The target is an NHR domain-containing protein from Littorina saxatilis.

Target sequence: MSVVQVQINEIDINYYNTYLGVVTKSPDTFTLPDTFTDPDPAALCVGSDRIVVFGAWKQEKWPVLDELAAGSKVGLAVDTDRSLHLYVDGKHQGVVAPDIPTPCYFMFDMVSRCTKVTALPVTSVP

Starting design, a 64-residue minibinder: MVRIRERRTSEDGGIRVTINEDGSVVVENKDRPRVQVFFPYPDGRTVTVVAEDDDEEIEVEVKR

All structures and changes in binding are computational predictions, not measurements.

The first mutant carries V27W. Binder V27, in strand 3, lies against target M110 and pairs its backbone with target V117. With V27W, the binder is predicted to grip the target worse. The tryptophan keeps both contacts and adds packing on target V117 and A119, so lost contacts do not explain the result; its bulk may sit poorly beside the paired strands. The starting sequence remains the working design.

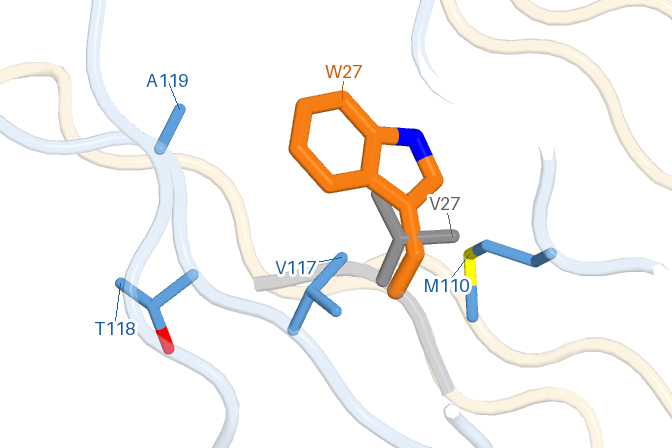
V27W with target M110, V117, T118 and A119, showing the old side chain in gray, the new one in orange and target residues in blue. In every panel, a dashed line is a polar contact in that particular model; the text counts only contacts that most of the models share.

The next mutant combines R3Y, D22I, E28D and Q36E. Binder R3 forms a salt bridge with target D28, D22 grazes target P121, E28 rests on target K116 near the like-charged E10, and Q36 meets target L32. When these mutations enter the binder, predicted affinity falls sharply. No reliable bound arrangement emerges, so new contacts cannot be assigned. Losing the salt bridge may contribute, but no single mutation can be blamed, and none is kept.

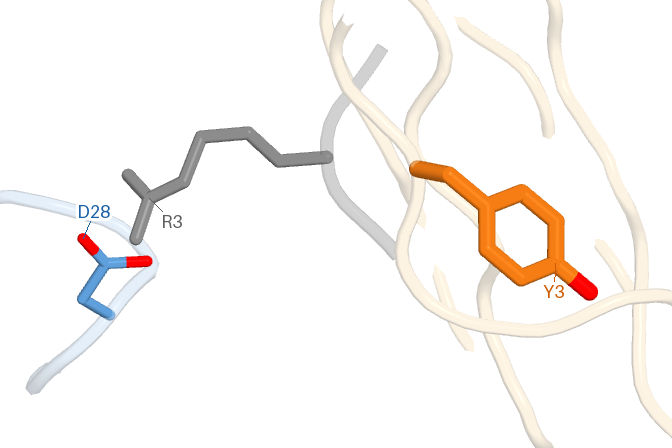
R3Y with target D28, the mutant laid onto the earlier design's pose.

F38L alters a strand 4 residue that sits against target V23, P27 and M107. Were the binder to take on F38L, the expected result would be essentially no change in binding. Leucine reaches the same residues, suggesting that this hydrophobic patch does not require an aromatic ring. The working design keeps F38.

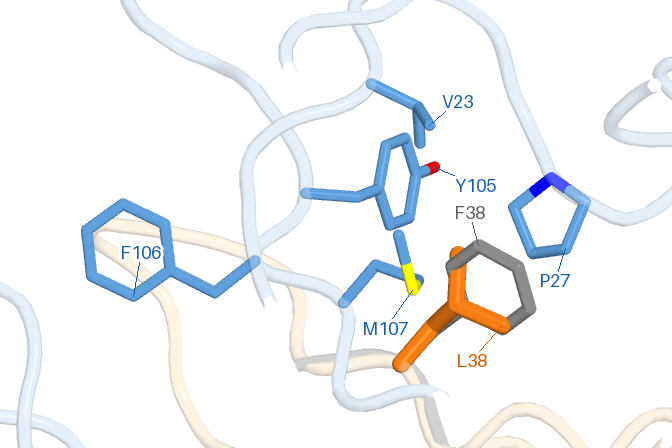
F38L with target V23, P27 and M107.

R34Q replaces a strand 4 arginine that forms salt bridges with target D34 and D109 and hydrogen-bonds to the backbone of target P33. Following R34Q, the modelled complex is about equally stable. Glutamine gives up these interactions and leans on target V111. The salt bridges may be worth little overall, as is common where water competes for the charges. R34 is retained.

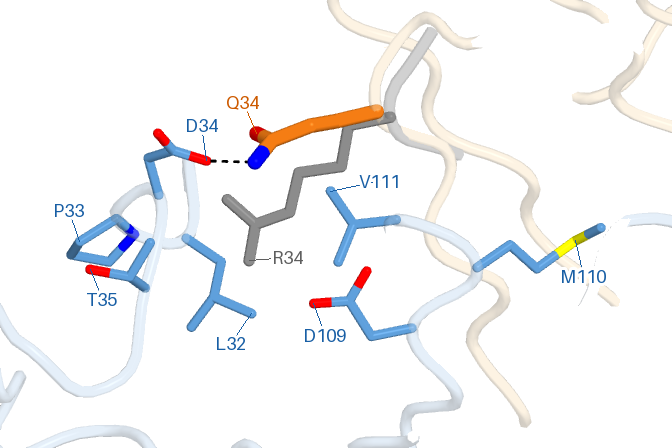
R34Q with target P33, D34, D109 and V111.

E52R reverses the charge of a strand 5 residue that has no persistent target contact. The predicted interface after E52R is much more stable. R52 settles against target T31, while binder V37 gains packing on target M110 and binder R64 gains a hydrogen bond to the backbone of target A119. Binder E59 also comes near the like-charged target D28. Arginine probably suits this acidic target loop, which includes D28 and D34, better than glutamate does. This mutant becomes the working design.

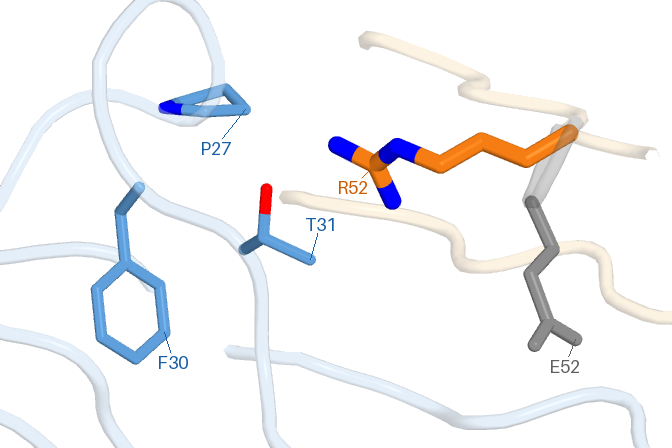
E52R with target P27, F30 and T31.

G23D, V26I, R34Q and R64I are made together. Binder G23 skims target A119 and P121, V26 rests on target K116 and T118, R34 pairs with target D34 and D109, and R64 hydrogen-bonds to the backbone of target A119 and L120. This mutant is predicted to bind less tightly than the working design and is discarded. D23 and I26 keep the earlier contacts, Q34 hydrogen-bonds to target D109, and I64 disengages. Because R34Q alone was neutral earlier, the lost R64 bonds are a plausible cause, though not an isolated one.

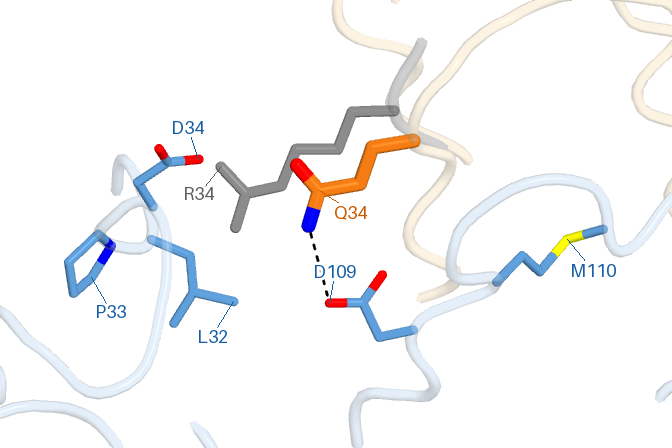
R34Q with target L32, P33, D34, D109 and M110.

Another mutant pairs R34H with R64Q, replacing the same arginines, which reach the target's aspartates and its A119 and L120 backbone, respectively. With this pair, the binder's computed grip is weaker. H34 hydrogen-bonds to target D109 and touches V111, whereas Q64 makes no lasting contact. Glutamine can donate hydrogen bonds but may be too short here, although the histidine could also contribute to the loss. Both arginines stay.

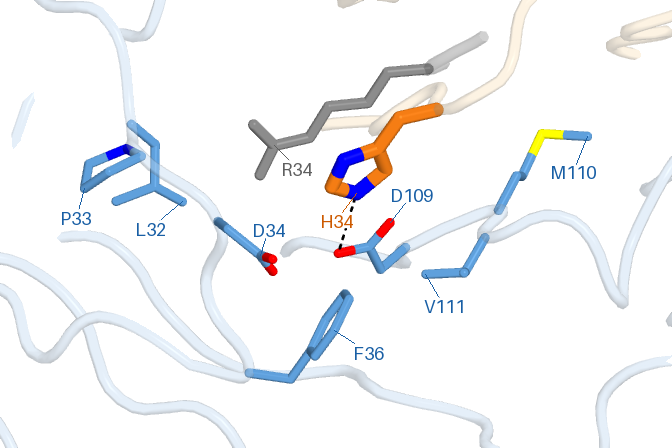
R34H with target P33, D34, D109 and V111.

V26S, Q36F, Y41M and E59D come next. Binder V26 contacts target K116 and T118, Q36 contacts target L32 and D109, and E59 lies near target D28. Binder Y41, in strand 4, nestles among target S2, V4, A77, V78, C104 and F106, hydrogen-bonding to the backbone of S2 and V78. When these mutations are introduced, predicted affinity drops steeply. S26 hydrogen-bonds to target T118, binder F36 packs more broadly, and D59 makes no steady contact. M41 occupies the tyrosine's pocket but lacks its hydroxyl and the associated bonds. That loss is a likely contributor, alongside lost packing on target P103 and P121. The set is dropped.

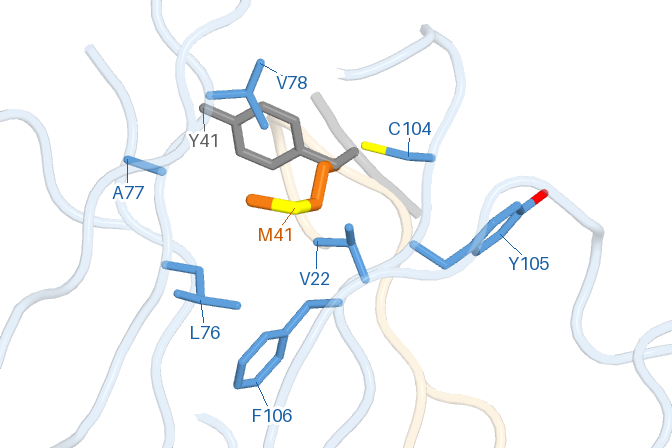
Y41M with target L76, A77, V78, C104, Y105 and F106.

V25W enlarges a strand 3 residue whose backbone pairs with target A119. Were the binder to adopt V25W, the predicted result would be weaker binding. The tryptophan keeps the pairing and packs against A119, but binder R64 loses its bond to that residue, and binder V37 and Y41 lose contact with target M110 and A77, respectively. The large ring seems to unsettle the surrounding interface, and V25 stays.

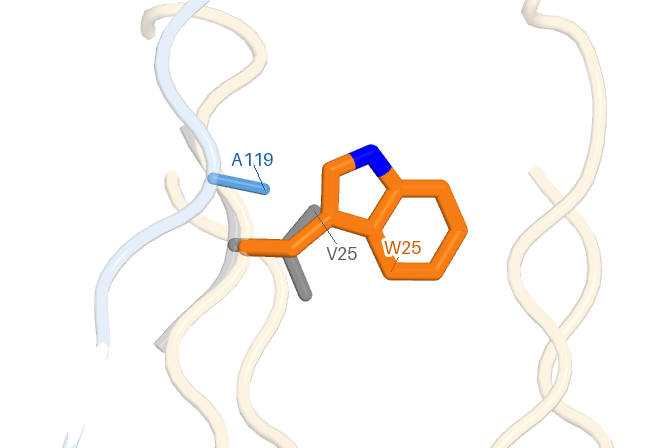
V25W with target A119.

D22L changes a binder loop residue that only brushes target P121. Following D22L, the modelled complex is less stable. Leucine finds no steady partner, binder S24 leaves target P121, and binder R64 loses its bond to target A119, among other shifts. Aspartate often stabilizes turns, so it may help by shaping this loop. The mutation is not kept.

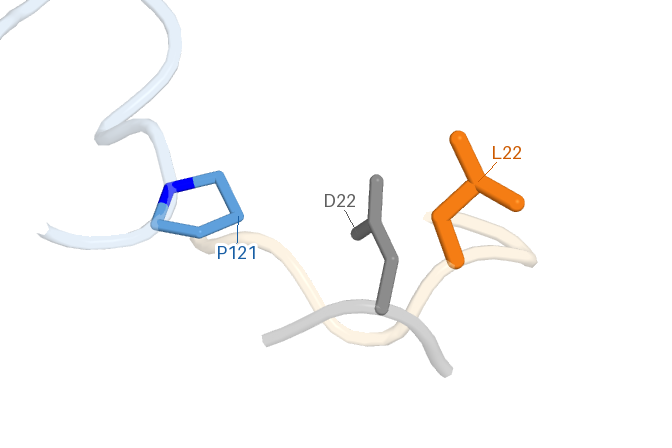
D22L with target P121.

E59T removes a strand 6 negative charge that lies near target D28. The predicted interface after E59T is about as stable as before. Threonine makes no persistent contact, and the repulsion it relieves is presumably weak. The working design is unchanged.

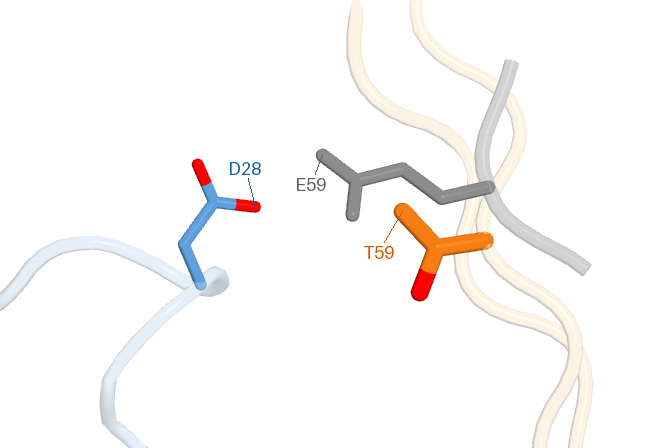
E59T with target D28.

F39W and P40M alter neighbours in strand 4. Binder F39 packs against target V4, V6, F106 and A119, and P40 against target Y105. This mutant is expected to bind less tightly than the working design. W39 trades target V6 for F108 and M40 still meets Y105, but binder Y41 and P42 lose their contacts with target A77 and P103. Either added bulk or the loss of proline's rigidity could displace the end of the strand. Neither mutation is retained.

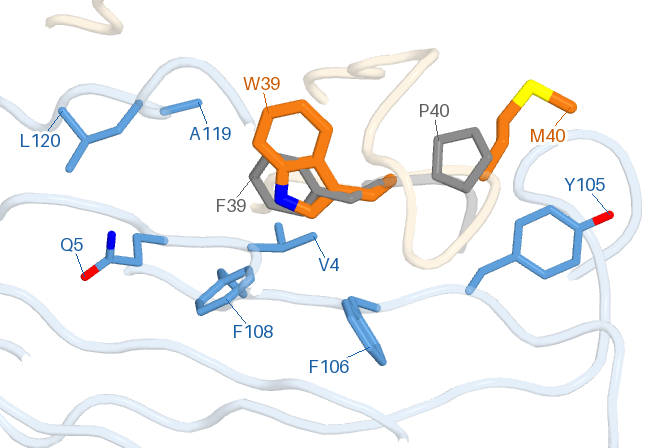
F39W and P40M with target V4, Y105, F106, F108 and A119.

V25F is then combined with R34H. Binder V25 pairs with the backbone of target A119, and R34 forms salt bridges with target D34 and D109. With these mutations, the binder is predicted to hold the target less well. F25 packs against target A119, and H34 touches target D34 and V111 while hydrogen-bonding to D109. As with V25W, binder R64 loses its bond to A119, hinting that aromatic residues at position 25 crowd this site, though R34H may share responsibility. The pair is set aside.

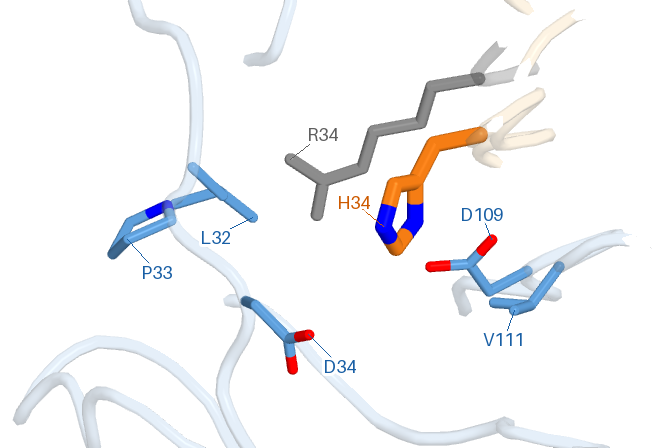
R34H with target L32, P33, D34, D109 and V111.

The next mutant carries F39I and E57T. Binder F39 lies against target V4, V6, F106 and A119, whereas E57, in strand 6, has no steady contact. When both go into the binder, predicted affinity rises. I39 keeps the backbone pairing with target F106 but packs only against V4, and T57 stays clear of the target, so the contacts do not explain the gain. Both new residues are β-branched and may favor their strands, and removing a negative charge could also help. Both enter the working design.

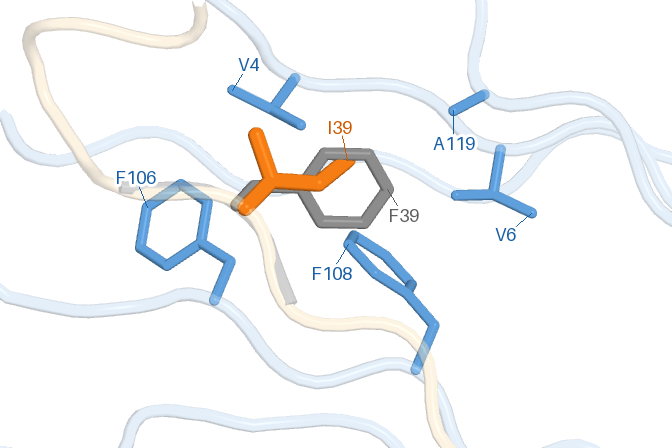
F39I with target V4, V6, F106, F108 and A119.

M1Q, R34Q, V35S and E59W follow. Binder M1 grazes target D28, R34 forms a salt bridge with target D109, V35 meets target M110 through both backbone and side chain, and E59 sits near target D28. Were the binder to take on this set, computed binding would be about the same. Q1 is free of the target, Q34 touches target V111, S35 keeps only the backbone pairing, and W59 hydrogen-bonds to the backbone of target P27. Binder R52 also leaves target T31. Gains and losses may cancel, and the set is not adopted.

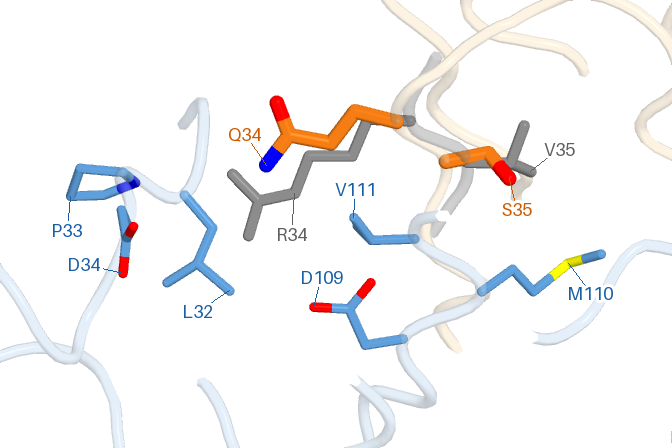
V35S and R34Q with target D34, D109, M110 and V111.

Another mutant combines R7E, P33E, E59T and K63R. Binder R7 and K63 have no lasting target contact, P33 skims target S112, and E59 lies near target D28. Following these mutations, the modelled complex is more stable. None of the new residues steadily touches the target. Relief of repulsion from D28 might help, but E59T alone was neutral earlier, so the contacts leave the gain unexplained. All four pass into the working design.

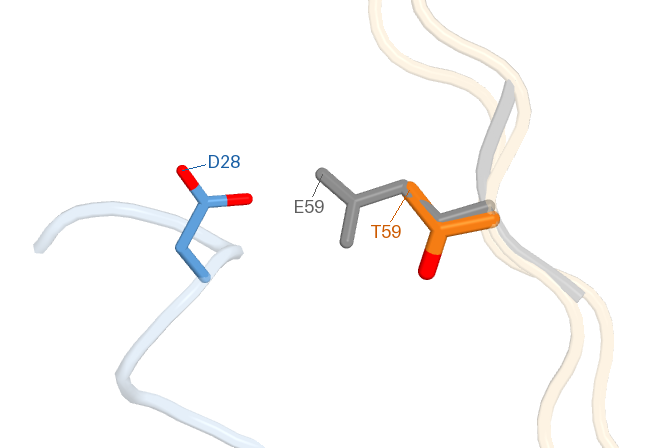
E59T with target D28.

V26R, F38Y, Y41I and R52I are introduced together. Binder V26 rests on target K116 and T118, F38 covers its hydrophobic patch, Y41 bonds to target S2 and V78, and R52 touches target T31 while bonding to the backbone of L32. The predicted interface after these mutations is less stable. R26 places a positive charge beside target K116, I41 loses the tyrosine's side-chain hydrogen bonds, and I52 scarcely reaches the target. Any of these could outweigh the new bond from Y38 to the backbone of target L32. The working design stands.

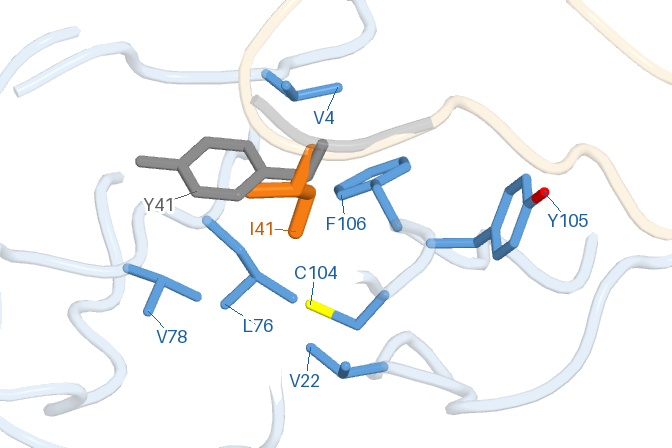
Y41I with target V4, V78, C104, Y105 and F106.

N29F is paired with R52E. Binder N29, in strand 3, pairs its backbone with target T115, and R52 engages target T31 and L32. This mutant is predicted to bind less tightly than the working design. F29 keeps the pairing and adds packing on target C114 and T115, while E52 loses the arginine's contacts and lies near the like-charged target D34. Binder Q36 also loses its hydrogen bond to target D109. Given the earlier effect of E52R alone, the charge reversal is the likelier cause. Neither mutation is kept.

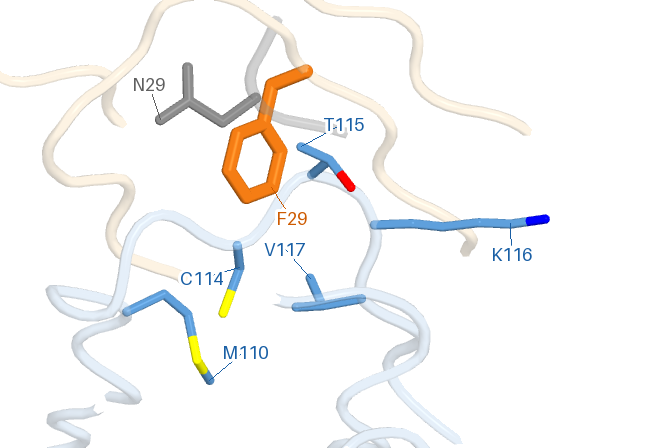
N29F with target M110, C114, T115, K116 and V117.

The best design overall carries R7E, P33E, F39I, E52R, E57T, E59T and K63R, and is predicted to bind far better than the starting design.

Final sequence: MVRIREERTSEDGGIRVTINEDGSVVVENKDRERVQVFIPYPDGRTVTVVARDDDETITVEVRR

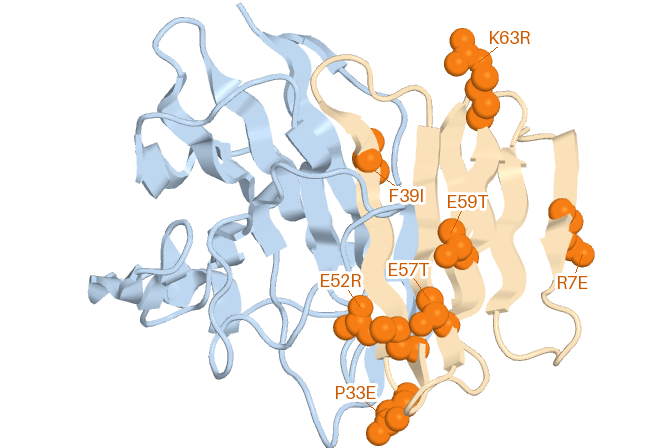
The final complex, with the target in pale blue, the binder in pale orange and side chains that differ from the start as orange spheres.

The predictions favor a binder that pairs two strands with the target's backbone: positions 25, 27 and 29 along target A119, V117 and T115, and positions 35, 37, 39 and 41 along target M110, F108, F106 and C104. On these strands they favor compact valines at 25 and 27, a hydrophobic residue such as phenylalanine or leucine at 38 and, judging from combined mutants, isoleucine at 39 and a hydrogen-bonding tyrosine at 41. Position 34 accepts arginine or glutamine. The clearest preference is for arginine over glutamate at 52, facing the target's acidic loop. Binder D22 also appears worth keeping, as does R64, which reaches the backbone of target A119 and L120. The predictions disfavor tryptophan at 25 or 27, leucine at 22 and, less certainly, added bulk at 39 and 40 or a positive charge beside target K116.